Researcher: The target is a nucleoside 2-deoxyribosyltransferase from a marine sediment metagenome, possibly just one domain of it. The site is mostly helical, with loops and a little strand, and the binder is a 65-residue miniprotein.

The target sequence is: MFVYLAGPIKKDVQENKIYRARATKYLQDLKIDVFDPASAWAGGTQVYSTSHSAALINLMAIKQSAVVLAHYHPSSFGTALEIGYALAFNKPVVVWGTGVMEATSTMLRHPQIHRYDRLEEALASVAMLLLGPGSRSPRESQE

The starting binder is: MEDVELTLKDIKFLIKFVKQAKKMGFTEEELEELIKEFKELKKENGDEDIILYSMFFRFLARRRR

Modeller: The structures here are computed rather than measured, so every effect on binding is a prediction. The binder's first helix lies across a hydrophobic surface that includes target F2, F35, W41 and I57. Its opening loop runs past target K63 and Q64, and its second helix reaches target S51, H52 and S53.

Researcher: The starting binder is the current lead, and the first round is L8F+E28D. L8 rests on target F2, D33 and F35, while E28 hydrogen-bonds to target S51 and the H52 backbone. Is this a stronger or weaker binder?

Modeller: Weaker, by prediction, and its placement is uncertain. The ring may crowd position 8, or the shorter acid may reach its partners poorly.

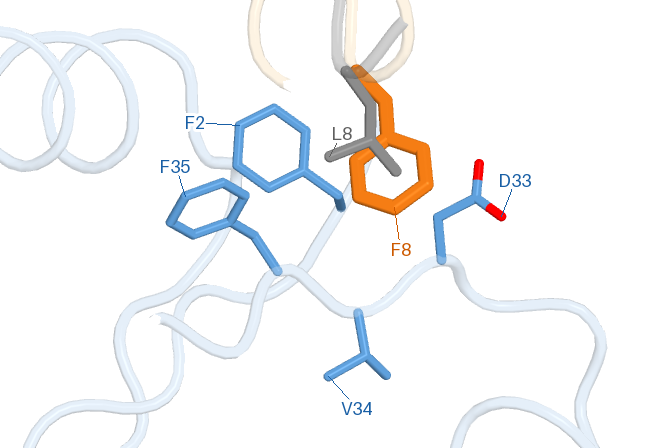
L8F beside target F2, D33, V34 and F35, with the old side chain gray, the new one orange and the target's residues blue. Throughout, dashed lines are the polar contacts of just the one model drawn; a bond that most other predictions lack is treated as absent in the text.

Researcher: V4's backbone hydrogen-bonds to target Q64, and I35 lies against target S53 and I57. Tell me what V4E+I35T does to affinity.

Modeller: It lowers predicted affinity, and no reliable pose emerges. Threonine probably covers target I57 less well than isoleucine, though the new charge at position 4 could also matter.

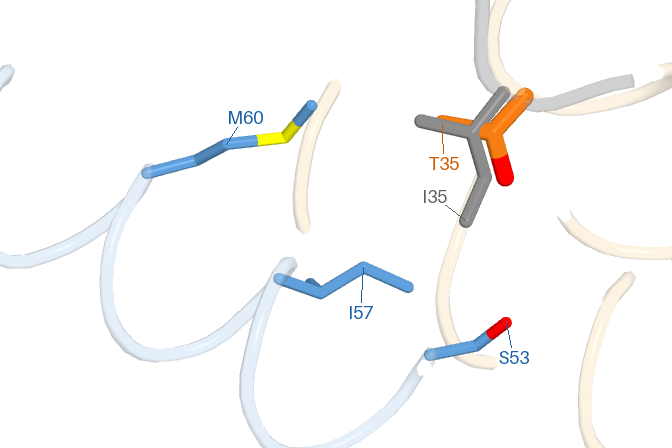
I35T with target S53, I57 and M60.

Researcher: I11 sits against target F2, F35 and A61, and E28 bonds to target S51. Tell me whether I11F+E28D gains or loses affinity.

Modeller: Neither; computed affinity is about the same, so the lead stays. F11 extends to target M60 and Q64, while D28 leaves target S51 to touch H52 and bond to S53. Binder V4 loses its backbone bond, and I35 leaves target S53. Better packing may be offsetting those losses.

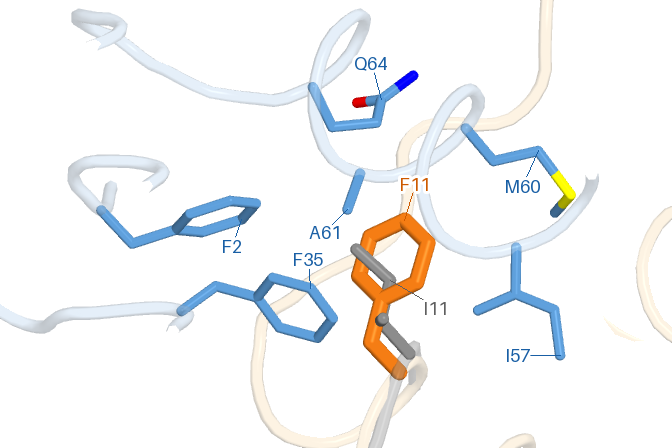
I11F among target F2, F35, I57, M60, A61 and Q64.

Researcher: Take L8, on target F2, D33 and F35, and I35, on target S53 and I57. If L8W+I35E were made, would binding suffer?

Modeller: Yes, predicted binding suffers badly, with no dependable docking. Tryptophan may be too bulky here, and glutamate would bring a charge up against hydrophobic target I57.

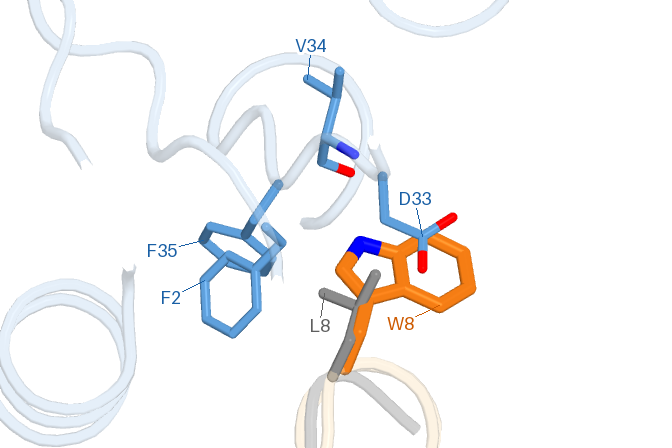
L8W, overlaid on the lead's pose, near target F2, D33, V34 and F35.

Researcher: D3 forms a salt bridge with target K63, and I15 nestles among target F35, A40, W41 and I57. How would D3V+I15F change engagement with the target?

Modeller: It greatly weakens modelled engagement, leaving the binder's position unresolved. Valine cannot form the salt bridge, and phenylalanine may overfill a space that isoleucine fits.

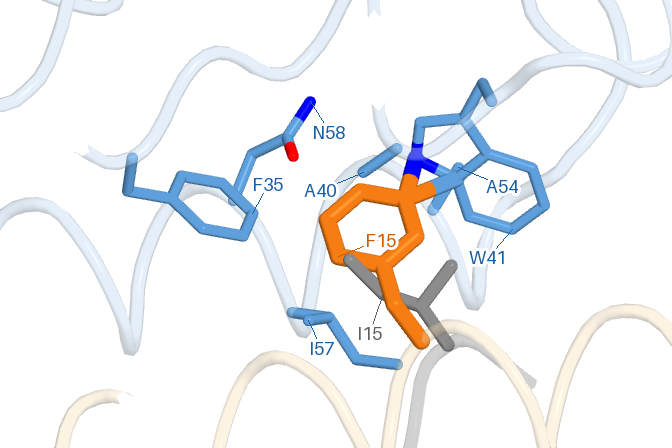
I15F among target F35, A40, W41, A54, I57 and N58.

Researcher: I15M+E28Q changes that same isoleucine, along with the glutamate bonded to target S51 and H52. Is it stronger or weaker than the current lead?

Modeller: Much weaker in the prediction, with no trustworthy pose. Flexible methionine may fill the space less snugly than branched isoleucine, and neutral glutamine may accept hydrogen bonds less well than glutamate.

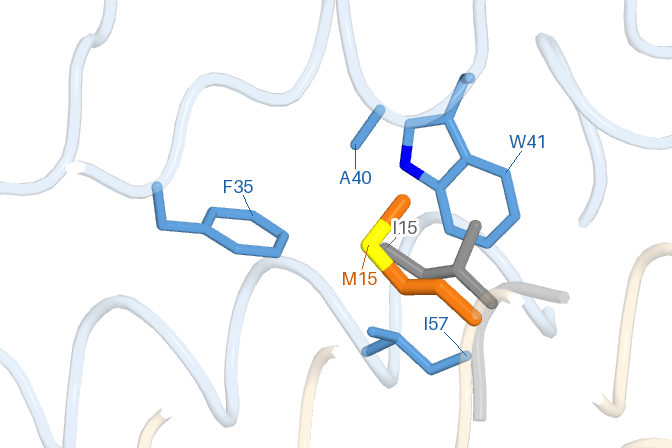
I15M with target F35, A40, W41 and I57.

Researcher: V4 meets target Q64 through its backbone, and I11 touches target F2, F35 and A61. Tell me what V4P+I11F does to affinity.

Modeller: It raises predicted affinity, and this becomes the current lead. P4 keeps the backbone bond, and F11 adds target I57, M60 and Q64 to the old contacts. The ring plausibly fills the hydrophobic surface better while proline stiffens the loop, but their shares cannot be separated.

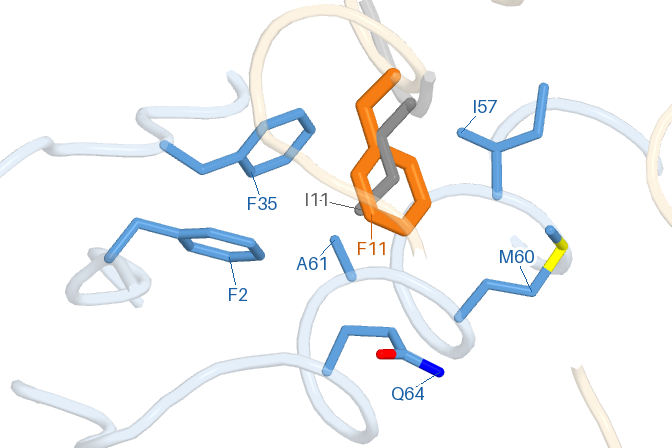
I11F against target F2, F35, I57, M60, A61 and Q64.

Researcher: L31 leans on target S53, and K39 on target M60. Tell me whether L31I+K39L gains or loses affinity.

Modeller: Neither; it is predicted to roughly match the lead, and is not kept. I31 only grazes target S53, and L39 still meets target M60, suggesting that lysine's hydrocarbon stem supplies that contact. Nearby contacts reshuffle, with binder V18 gaining target S53 and F11 losing target I57.

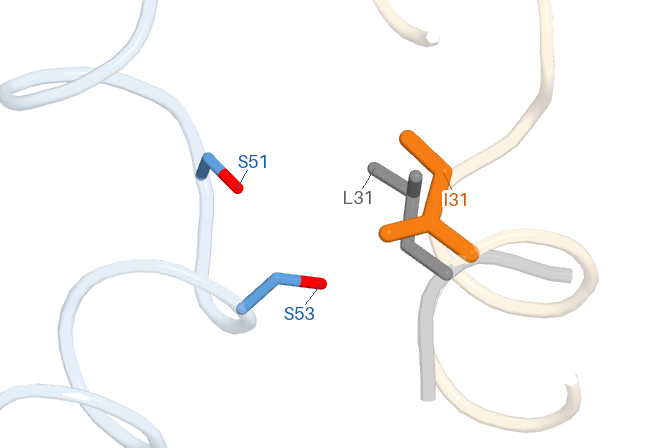
L31I near target S51 and S53.

Researcher: L14 contacts target I57, and E28 bonds to target S51 and H52. If L14F+E28L were made, would binding suffer?

Modeller: Yes, severely, according to the prediction, and the pose is unreliable. Leucine's side chain cannot make glutamate's hydrogen bonds, and a ring at position 14 may crowd target I57.

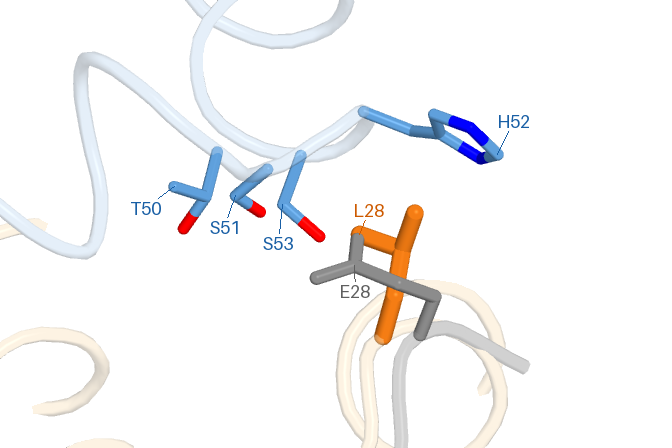
E28L, overlaid on the lead's pose, beside target T50, S51, H52 and S53.

Researcher: E5 just brushes target Q64, and L8 now lies on target D33, V34 and F35. How would E5K+L8A change engagement?

Modeller: It strengthens computed engagement, giving a new lead. K5 remains peripheral, and A8 touches target F2 and F35. Binder K12 gains target F35, although F11 loses target I57. A small residue may let the helix settle more comfortably, but the charge reversal could contribute too.

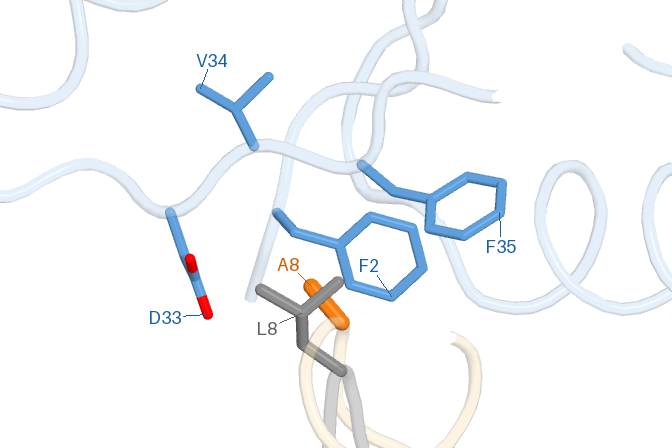
L8A with target F2, D33, V34 and F35.

Researcher: T7 hardly reaches target F2. E28 now bonds to target S51 and S53 and rests against H52. Is T7S+E28R stronger or weaker?

Modeller: Far weaker, as modelled. S7 stays marginal, and R28 keeps only the contact with target H52. Binder D3 loses its salt bridge, V18 leaves target W41, and K19 loses its bond to target A40. Long, positive arginine seems a poor substitute for a hydrogen-bond acceptor and may shift the whole binder.

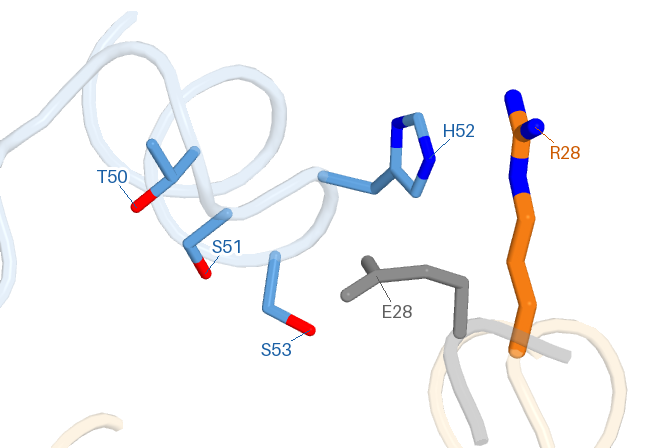
E28R beside target T50, S51, H52 and S53.

Researcher: D3 pairs with target K63, and E28 bonds to both target serines, S51 and S53. Tell me what D3E+E28D does to affinity.

Modeller: It lowers the expected affinity. E3 retains the salt bridge. D28 bonds to target S51 and the H52 backbone but not to S53, which binder L31 also leaves. Both charges are preserved, so side-chain length probably matters at one or both positions.

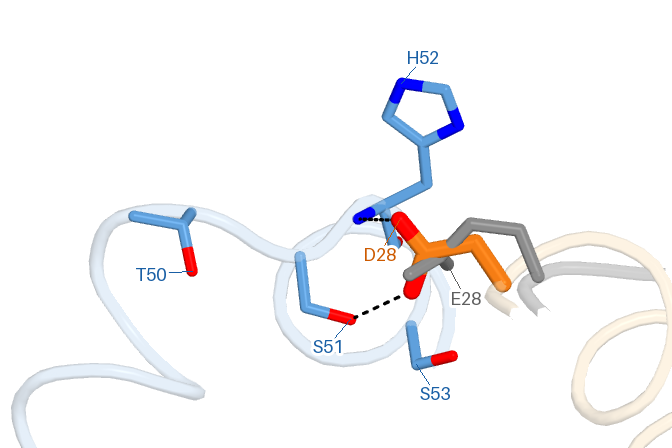
E28D beside target T50, S51, H52 and S53.

Researcher: L6 touches target Q64 and bonds to it through the backbone. F11 sits among target F2, F35, M60, A61 and Q64. Tell me whether L6V+F11Y gains or loses affinity.

Modeller: It loses a great deal of predicted affinity and has no convincing pose. Tyrosine may bury a hydroxyl without a partner, while shorter, branched valine may disturb the loop.

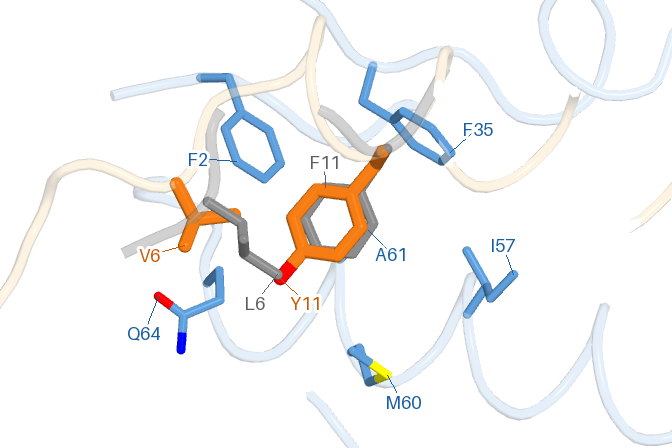
F11Y and L6V with target F2, F35, I57, M60, A61 and Q64.

Researcher: L6 again, against target Q64, now with K12, which lies on target F35. If L6M+K12N were made, would binding suffer?

Modeller: No, predicted binding improves, and this becomes the current lead. M6 keeps the backbone bond and reaches target M60, while N12 stays on target F35. Methionine's reach may help, though it is not tested alone. The gain comes despite binder D3 losing its salt bridge, V18 leaving target I57 and E28 losing a bond to target S53.

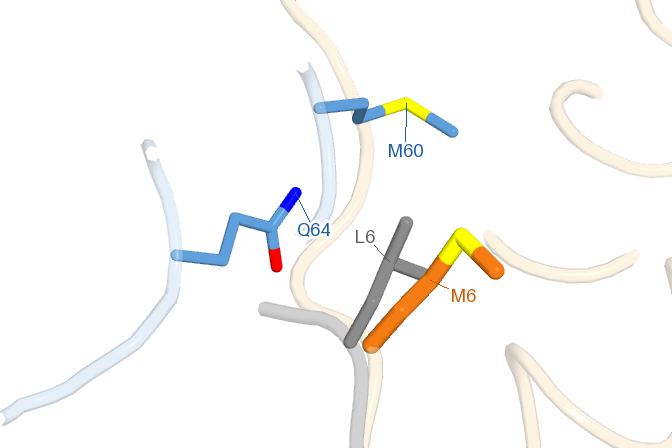
L6M with target M60 and Q64.

Researcher: A8 touches target F2 and F35, and E28 bonds to target S51. How would A8Y+E28N change engagement?

Modeller: It weakens predicted engagement. Y8 trades target F35 for D33, and N28 touches target H52 without the S51 bond. Binder E32 gains target H52 and L56, but K19 and K22 slip off target G44 and V47. Bulk at position 8 or the missing bond may tilt the binder.

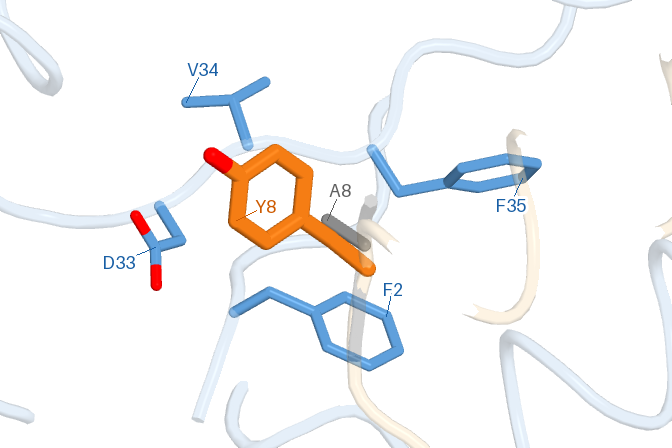
A8Y near target F2, D33, V34 and F35.

Researcher: I15 touches target F35, A40, W41 and I57, whereas E32 has no consistent partner. Is I15V+E32L stronger or weaker than the lead?

Modeller: Weaker, by computation. V15 no longer reaches target I57, and L32 only skims target L56. Binder V18 regains target I57 and E28 bonds to target S53, but valine's missing carbon may leave a gap that these gains do not repay.

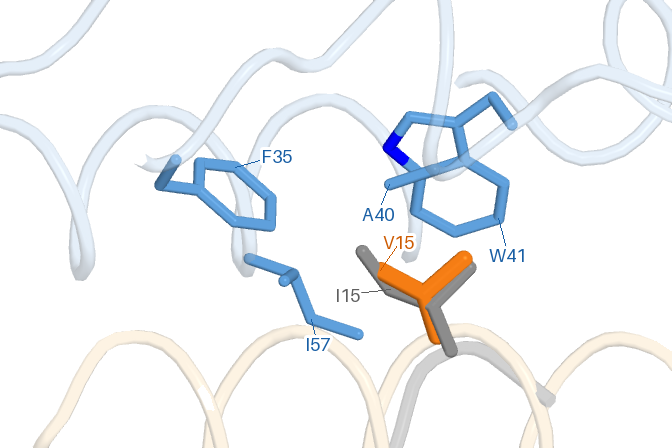
I15V with target F35, A40, W41 and I57.

Researcher: D3 now rests on target M60, and E32 still has no regular contact. Tell me what D3R+E32Y does to affinity.

Modeller: It lowers modelled affinity sharply. Y32 reaches target L56 and binder I35 gains target S53 and M60, but R3 finds no lasting partner, and both P4 and M6 lose their backbone bonds to target Q64. Repulsion between the arginine and target K63 may push the loop away.

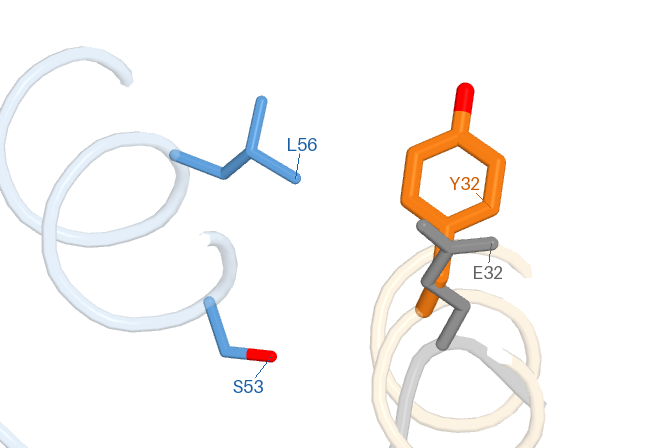
E32Y near target S53 and L56.

Researcher: T7 grazes target F2, and N45 makes no sustained contact. Tell me whether T7S+N45H gains or loses affinity.

Modeller: It loses affinity in the prediction. S7 still grazes target F2 and H45 has no steady partner, so the contacts do not explain the drop.

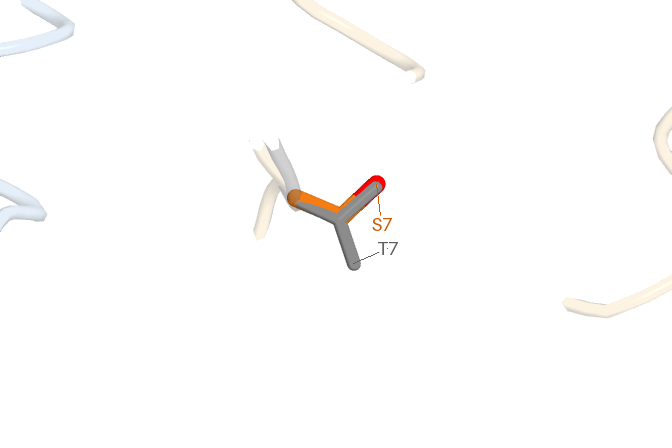
T7S, with no target residue close enough to be drawn.

Researcher: Take T7, just within reach of target F2, and K39, on target M60. If T7S+K39Q were made, would binding suffer?

Modeller: Yes, it is predicted to suffer. Both positions keep their contacts. Binder V18, E28 and I35 gain contacts with target I57 or S53, while K19 leaves target G44, which offers no clear cause. Every variant carrying T7S fares worse, so threonine may help shape the start of the helix, but that replacement never appears alone.

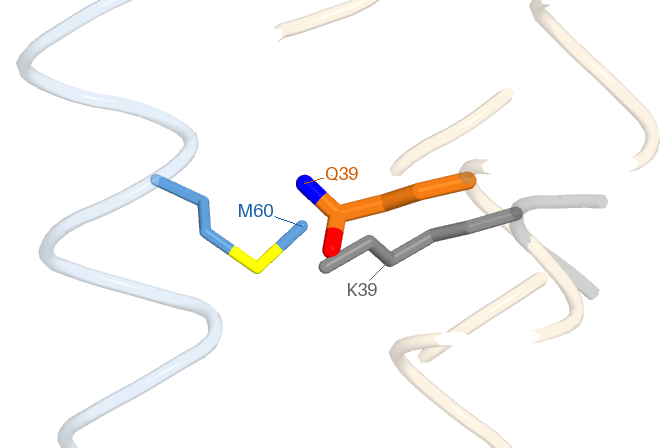
K39Q beside target M60.

Researcher: Which design comes out best overall?

Modeller: The current lead, carrying V4P+E5K+L6M+L8A+I11F+K12N. It is predicted to bind far better than the starting binder, and its interface is modelled with confidence.

Its sequence is: MEDPKMTAKDFNFLIKFVKQAKKMGFTEEELEELIKEFKELKKENGDEDIILYSMFFRFLARRRR

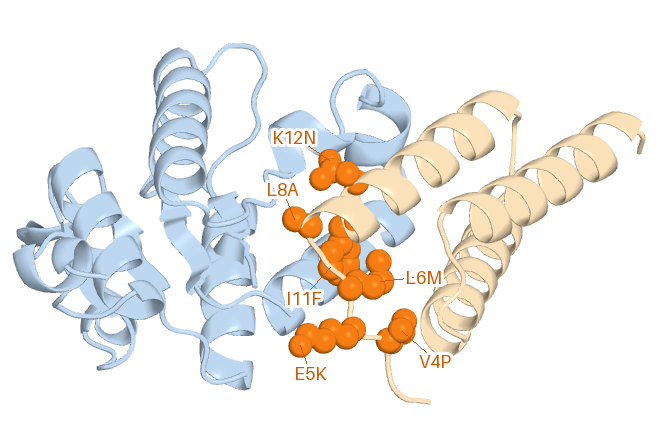
The final complex, with the target pale blue, the binder pale orange and the side chains that differ from the start as orange spheres.

Researcher: What does this target want from a binder?

Modeller: The predictions favor a closely fitted hydrophobic face on the first helix: phenylalanine at binder position 11 against target F2, F35, M60 and A61, isoleucine at 15 between target F35, W41 and I57, and small alanine at 8. Binder L14, V18, I35 and the stem of K39 extend that packing, while K19 bonds to the backbone of target A40 and A42.

At one end, they favor a loop with P4 and M6 holding backbone bonds to target Q64; the salt bridge to target K63 appears dispensable. At the other, they favor glutamate at 28 accepting a hydrogen bond from target S51.

They argue against large rings at binder positions 8, 14 and 15, tyrosine at 11, polar residues at 35, arginine at 3, serine at 7, and giving up I15 or E28. Because every round pairs two replacements, each of these preferences remains an inference.